A binder for this site on the HPt domain-containing protein from Pedobacter has to cover a largely helical surface of aliphatic and aromatic side chains while accommodating the acidic and polar groups among them. Burying nonpolar surface generally pays, whereas taking water away from a charge is costly unless a partner replaces it.

Target sequence: MPQPNSYTAPEYEYIDLSYIETLSNGDLAFEKEIVEIFIDQILEDLHLLNTNFNEGNFNQLKQSAHYMLPSISILGLENKLKTELEALDTLDAPYKILKKHVHTITMVCQKARKEAISLVHTL

Starting nanobody: QLQLVESGGGLVQAGGSMRLSCAASRNHVLEEGGWHRQAPGKQRELVAKIYQEAKWQADSVKGRFTISRDNTKNTVYLQMNSLKVEDTAVYYCAASILVTTSVYWGQGTQVTVSS

Computed backbone of the complex, before any changes:
């Protein structure tokens, strides 16, 4: 639950706190725990995504992209990654396009993870 | 189409315990879940939420209610202990599939705590 204050929190380039602030109902300890889950989970998600892509395991690539969706959504990354995630879910794009999408997902999620780590230090 | 089915409600004496269940129909996985309640003449209020291992309970029920989930059964639970007459309400399960912005609601289950 957001409250007015005299200090404006830093804006993040990648993560969006709207959903998590609603979910946490103003409880900062709950919010911190959720963000810590994201920090750990997204790292494993990215490892799996990239491994499956690099090994040509495209059915597993689709599965790993699907498994990332809760992490993507909890910090609002779906607005930045919708096209990429849909392409991996359907596998309806040429190899070069899928490669670009995996790169974009990885870059966005890595930057989001850095922002999430910074956020945890303020909570 | 996702459907949430609540069960476990009913009549219980003050001081007693009750467990509510919320199961997703079909093959949906509940990544987050919550329980709300609405007492007669009052607005619906959030009681508890869960996201993976992270849990939250409203101050009015903290220490008495515990939310949990079982991924193997795709079910979210609300364990209610030390029940009070003021806990009497219709309890609603809510959950979202995190890819969508849609919140799904169950039909509600009546909990009545008698003195």
């Amino acid at each position: 639950m957001p409250q007015p204050n005299s200090y404006t929190a830093p804006e993040y380039e990648y993560i969006d706190l709207s959903y998590i602030e609603t979910l946490s109902n103003g409880d900062l300890a709950f919010e911190k725990e959720i963000v810590e889950i994201f920090i750990d989970q997204i790292l494993e998600d990215l490892h799996l995504l990239n491994t499956n892509f690099n090994e040509g395991n495209f059915n597993q690539l689709k599965q790993s992209a699907h498994y990332m969706l809760p992490s993507i959504s909890i910090l609002g990354l779906e607005n930045k990654l919708k096209t990429e995630l849909e392409a991996l879910d359907t596998l309806d794009a040429p190899y070069k396009i899928l490669k670009k999408h995996v790169h974009t997902i990885t870059m966005v999620c890595q930057k989001a993870r850095k922002e999430a780590i910074s956020l945890v230090h303020t909570l | 189409q996702l459907q949430l089915v609540e069960s476990g409600g009913g009549l219980v004496q003050a001081g007693g315990s009750m467990r509510l269940s919320c199961a997703a129909s079909r093959n949906h996985v509940l990544e987050e879940g919550g329980w709300h309640r609405q007492a007669p003449g009052k607005q619906r209020e959030l009681v508890a939420k869960i996201y993976q291992e992270a849990k939250w309970q409203a101050d009015s029920v903290k220490g008495r209610f515990t939310i949990s989930r079982d991924n193997t059964k795709n079910t979210v639970y609300l364990q209610m202990n030390s029940l009070k007459v003021e806990d009497t309400a219709v309890y609603y399960c809510a959950a979202s599939i995190l890819v969508t912005t849609s919140v799904y609601w169950g039909q509600g289950t009546q909990v009545t705590v008698s003195s």

Nothing here rests on measurement: every structure and outcome is a computed prediction. Residues are numbered sequentially along each chain, without an antibody numbering scheme.

In the starting model, the binder's CDR2 lies against the target's Leu23, Phe30, Ile34 and Ile37, CDR3 meets Tyr19, Leu69, Pro70 and Ser73, and CDR1 touches Pro70. Each candidate is built from and compared with the reference, the best design so far, which is initially the starting nanobody.

## Candidate 1: two phenylalanines

Once Trp56→Phe and Leu98→Phe are made, the binder is predicted to hold the target more loosely. In the reference, Trp56 of CDR2 rests on the target's Asp27 and Phe30. Leu98 of CDR3 covers target Tyr19 and Pro70, with a backbone hydrogen bond to Ser73. The variant cannot be placed reliably, and neither replacement can be blamed alone. Both are dropped.

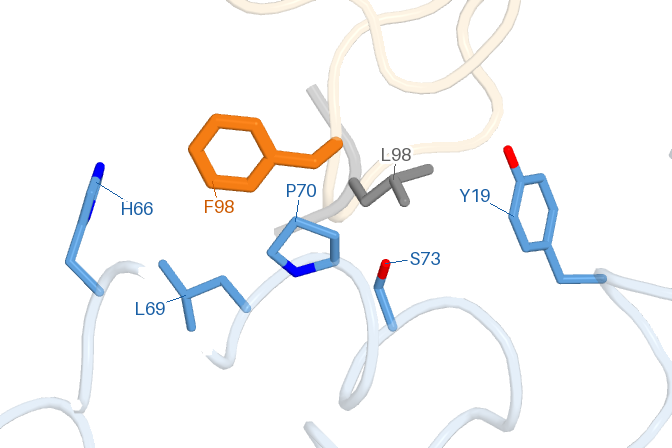
Leu98→Phe, with the old side chain in gray, the new one in orange, and target Tyr19, His66, Leu69, Pro70 and Ser73 in blue. These views use one predicted model apiece and draw its polar contacts as dashes; the text follows the consensus of the predictions, so the two can differ.

## Candidate 2: positions 51 and 98

The short version for Tyr51→Lys with Leu98→Trp: likely far worse binding. Tyr51 of CDR2 normally sits among the target's Leu23, Ile34, Ile37 and Ile74. Lysine would bring a charge into that nonpolar patch, while tryptophan may crowd leucine's place beside target Pro70. Without a dependable model of the complex, both explanations are inferences. The reference stands.

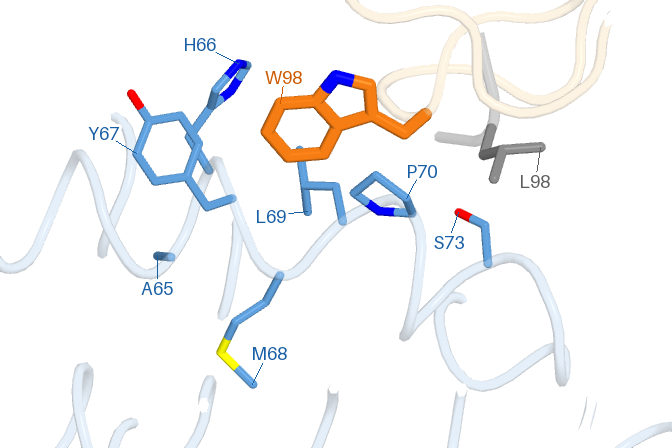
Leu98→Trp, laid onto the earlier design's pose, near target His66, Leu69, Pro70 and Ser73.

## Candidate 3: position 49

The sequence containing Lys49→Trp is predicted to bind far more loosely. This CDR2 lysine lies against target Leu23 and Phe30, neighbors that might seem to invite an aromatic ring. Yet the variant has no convincing placement, perhaps because a rigid indole cannot fit where a slender, flexible chain does. Lysine stays.

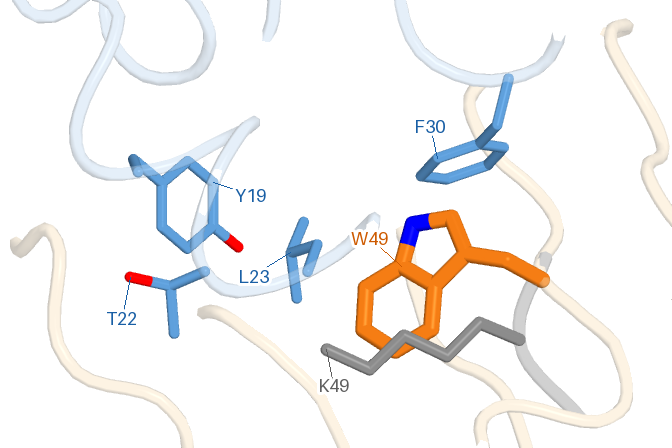
Lys49→Trp beside target Tyr19, Thr22, Leu23 and Phe30.

## Candidate 4: positions 49 and 51

For Lys49→Leu with Tyr51→Met, the predicted change in binding is a large decrease. Both replacements are nonpolar, like the target's Leu23, Phe30 and isoleucines that the original pair covers, but their own contacts are uncertain. Hydrophobicity alone seems insufficient here, although the two effects cannot be separated. Neither is kept.

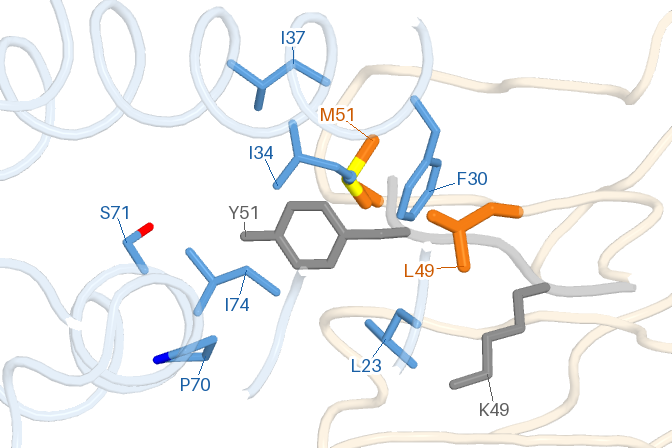
Tyr51→Met and Lys49→Leu with target Leu23, Phe30, Ile34, Ile37 and Ile74.

## Candidate 5: position 101

Following Thr101→Lys, the binder is expected to bind far more tightly. The CDR3 threonine has no lasting contact, whereas lysine lies along target Tyr19 and Ser73 and forms a salt bridge with Glu78. Its reach and complementary charge probably account for the gain.

Elsewhere, binder Lys49 trades packing against target Leu23 for a hydrogen bond to that residue's backbone. Binder Trp56 gains a hydrogen bond to target Asp27, and binder Ser96 loses its bond to target Tyr19. This candidate becomes the reference.

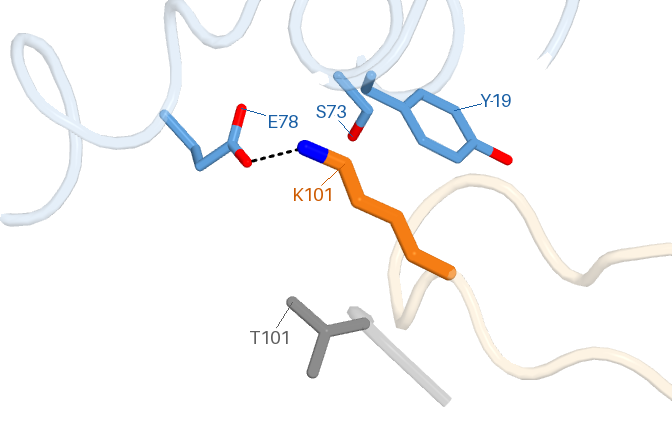
Thr101→Lys with target Tyr19, Ser73 and Glu78.

## Candidate 6: positions 55 and 99

Once Lys55→Thr and Val99→Ala are made, predicted binding is about as before. At position 55 in CDR2, lysine and threonine alike only graze target Phe30 and Glu33. In CDR3, alanine preserves valine's contact with target Leu69. Neither original side chain appears essential, but the reference is unchanged.

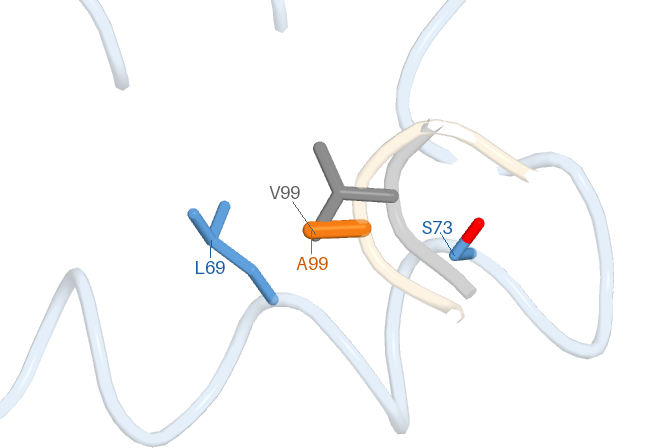
Val99→Ala beside target Leu69 and Ser73.

## Candidate 7: position 31

The short version for Glu31→Thr: likely worse binding. Both side chains at this CDR1 position rest against target Pro70, so the contacts do not explain the loss. Glutamate is retained.

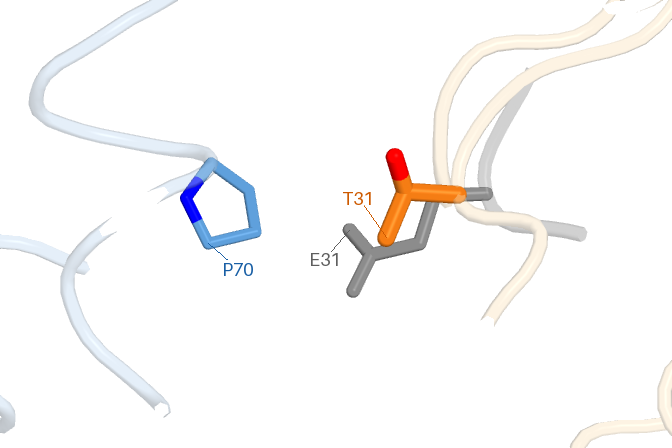
Glu31→Thr next to target Pro70.

## Candidate 8: positions 98 and 99

The sequence containing Leu98→Val and Val99→Ala is modelled as binding with roughly unchanged tightness. Val98 keeps target Pro70 and exchanges Tyr19 for Ile74. Ala99 touches target Pro70 as well as Leu69, and makes a backbone hydrogen bond to Ser73. Smaller aliphatic residues seem to find comparable packing here. The pair is not carried forward.

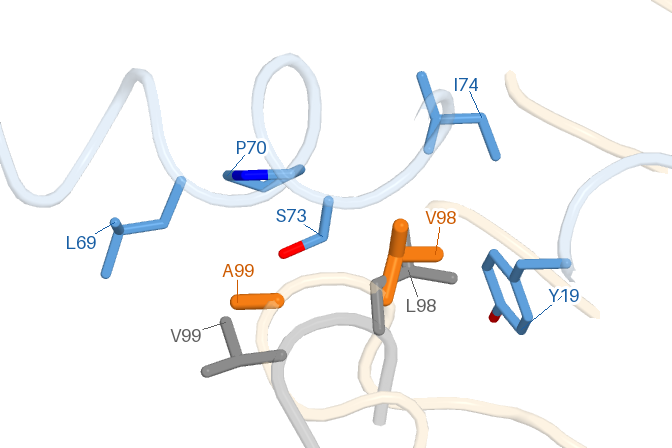
Leu98→Val and Val99→Ala among target Tyr19, Leu69, Pro70, Ser73 and Ile74.

## Candidate 9: positions 56 and 98

For Trp56→Ser with Leu98→Val, the computed change in binding is essentially none. Serine loses tryptophan's packing against target Asp27, but still hydrogen-bonds to it and touches Phe30. Val98 again shifts from target Tyr19 to Ile74.

Binder Lys49 and Tyr51 pick up contacts with target Leu23 and Phe30 respectively, and binder Ser96 recovers its bond to target Tyr19, while binder Lys101 leaves target Ser73. These adjustments may offset the missing ring. The reference stands.

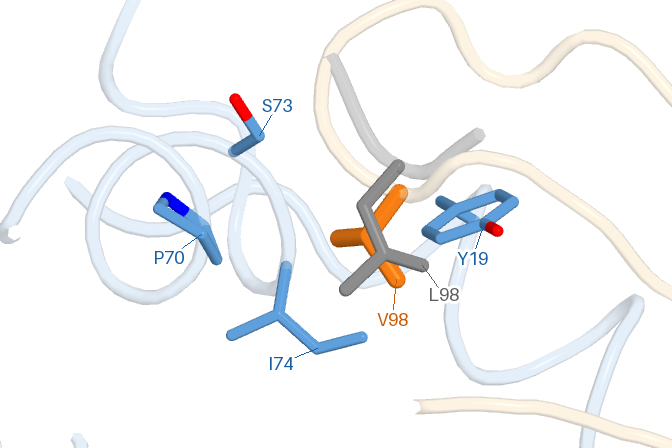
Leu98→Val with target Tyr19, Pro70, Ser73 and Ile74.

## Candidate 10: positions 49 and 56

Following Lys49→Phe and Trp56→Tyr, the binder is expected to bind far less tightly. No trustworthy arrangement emerges, but phenylalanine's side chain cannot supply lysine's hydrogen bond to the backbone of target Leu23. Tyrosine might also disturb the contacts with target Asp27 and Phe30. Candidate 3 makes position 49 the likelier cause, without proving it. Both are discarded.

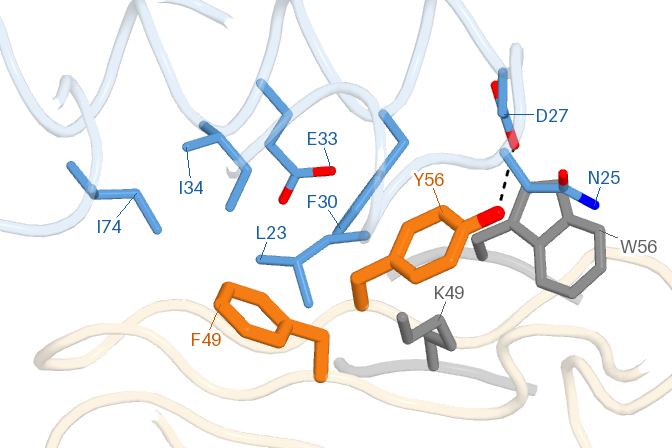
Lys49→Phe and Trp56→Tyr near target Leu23, Asn25, Asp27 and Phe30.

## Candidate 11: positions 51 and 55

Once Tyr51→His and Lys55→Asn are made, predicted binding is far looser. The reference's Tyr51 nestles against target Ile34, Ile37 and Ile74, while its Lys55 merely brushes the target. The new contacts are unresolved, but a smaller, more polar ring among the isoleucines is the more plausible culprit. Neither replacement is kept.

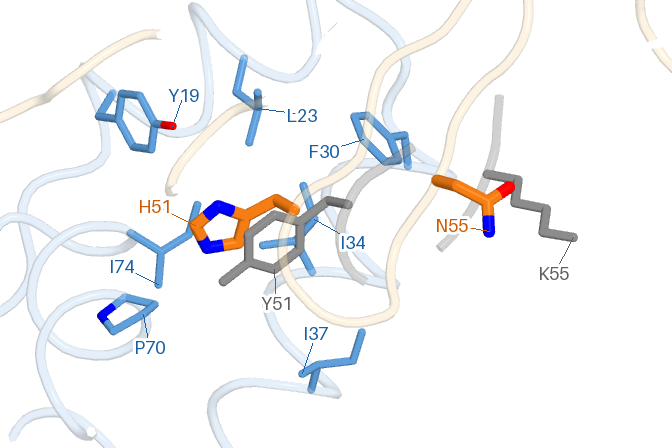
Tyr51→His and Lys55→Asn with target Phe30, Ile34, Ile37 and Ile74.

## Candidate 12: position 96

The short version for Ser96→Gly: likely worse binding. This CDR3 serine only skims target Tyr19, and glycine has no persistent contact. Binder Tyr51 gains a contact with target Leu23, while binder Lys101 loses one with target Ser73. Such small shifts explain little, though glycine may make the loop too flexible. Serine stays.

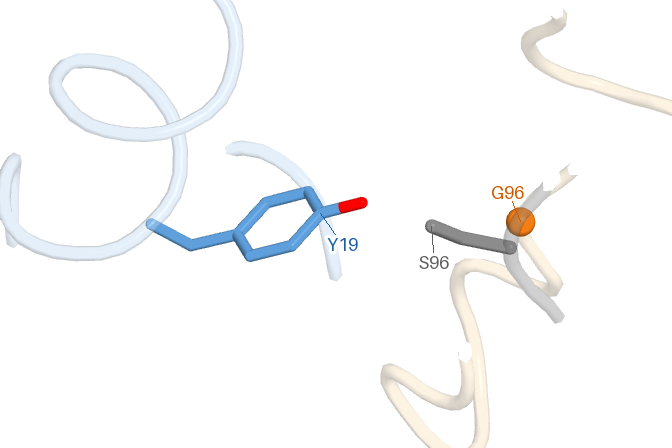
Ser96→Gly beside target Tyr19.

## Candidate 13: proline at 51

The sequence containing Tyr51→Pro is predicted to bind far more loosely. Proline removes the ring that covers target Ile34, Ile37 and Ile74, and it constrains the CDR2 backbone. Either effect could explain why the binder has no well-defined position on the target. The reference is unchanged.

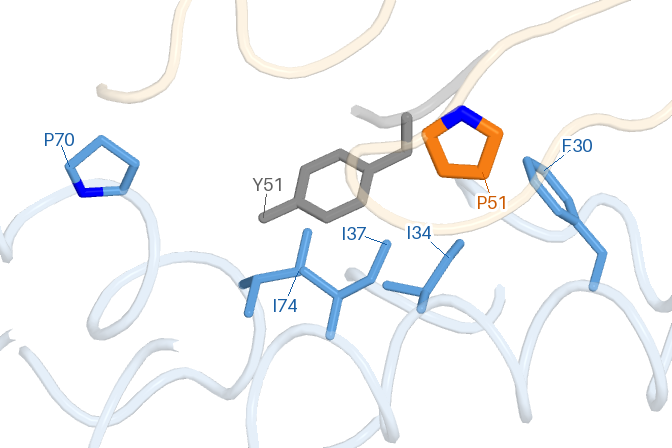
Tyr51→Pro, laid onto the earlier design's pose, near target Ile34, Ile37 and Ile74.

## Candidate 14: lysine at 51

For Tyr51→Lys alone, the predicted change in binding is a large decrease. This replacement is therefore damaging even without the tryptophan that accompanies it in candidate 2. Its contacts are uncertain, but a flexible, charged chain is presumably a poor substitute for a broad ring against the target's isoleucines. Tyrosine is retained.

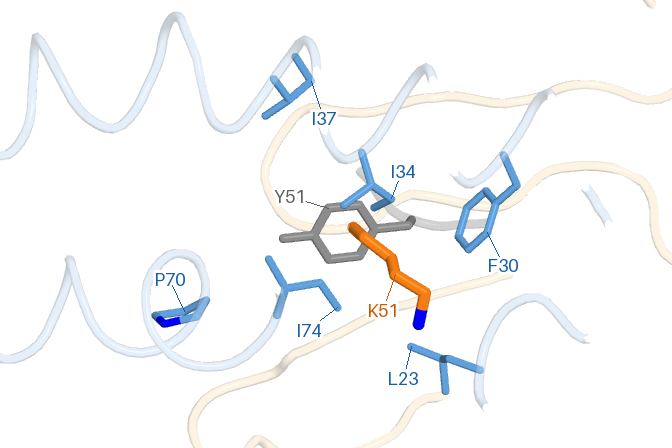
Tyr51→Lys among target Leu23, Phe30, Ile34, Ile37 and Ile74.

## Candidate 15: positions 49 and 99

Following Lys49→Trp and Val99→Asn, the binder is expected to bind far less tightly. Tryptophan removes the amine that bonds to the backbone of target Leu23, and asparagine would set a polar amide beside target Leu69. The complex cannot be modelled with confidence. Lys49→Trp could suffice for the loss, given its effect on the starting design, so asparagine's share is unknown. Both are dropped.

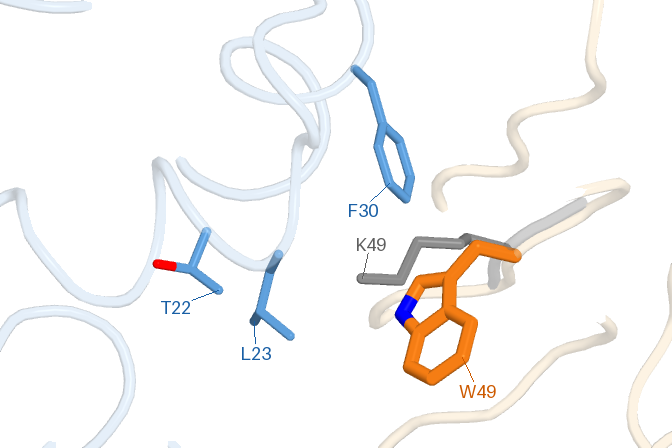
Lys49→Trp, laid onto the earlier design's pose, with target Thr22, Leu23 and Phe30.

## Candidate 16: positions 52 and 97

Once Gln52→Arg and Ile97→Asp are made, the binder is predicted to hold the target more tightly. In CDR2, arginine keeps glutamine's packing against target Ile37 and adds a hydrogen bond to Gln41. In CDR3, aspartate lightly touches target Tyr19, where isoleucine has no regular partner. Binder Glu31 and Lys101 lose their respective contacts with target Pro70 and Ser73.

Arginine's longer reach is an appealing explanation, but neither replacement is tested alone, so the credit belongs to the pair. Both enter the reference.

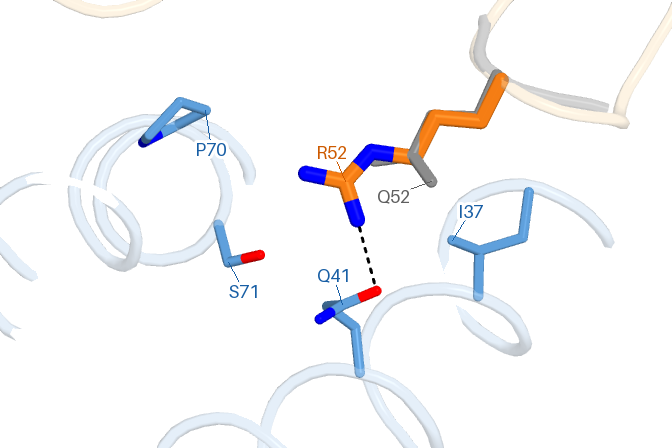
Gln52→Arg with target Ile37, Gln41, Pro70 and Ser71.

## The resulting design

The best design overall carries Gln52→Arg, Ile97→Asp and Thr101→Lys. It is predicted to bind far better than the starting nanobody, through a confidently modelled interface that also places binder Glu32 on target Leu23 and the binder's framework Leu46 on target Asn25.

Final sequence: QLQLVESGGGLVQAGGSMRLSCAASRNHVLEEGGWHRQAPGKQRELVAKIYREAKWQADSVKGRFTISRDNTKNTVYLQMNSLKVEDTAVYYCAASDLVTKSVYWGQGTQVTVSS

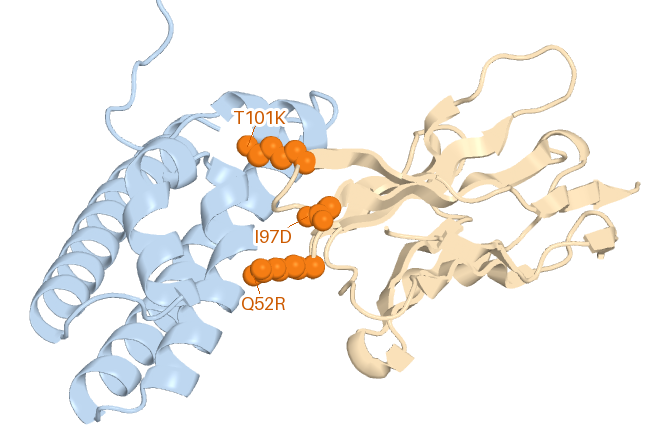
The final complex, with the target in pale blue, the binder in pale orange, and side chains that differ from the start as orange spheres.

## What this target wants

The predictions favor a CDR2 that sets Tyr51 against the target's Ile34, Ile37 and Ile74, with a slender Lys49 that lies on target Phe30 and bonds to the backbone of Leu23. Every candidate altering either binder position fares far worse, even with hydrophobic substitutes. The clearest predicted gain comes from a long, positive side chain at binder position 101 reaching target Glu78. Binder Arg52, which reaches target Gln41, is favored together with Asp97.

Binder positions 98 and 99 accept smaller aliphatic residues, whereas aromatics at 98 appear only in losing pairs. Position 56 can bond to target Asp27 with tryptophan or, alongside Val98, with serine. The predictions also argue against threonine at binder position 31 and glycine at 96, modest as the contacts there look.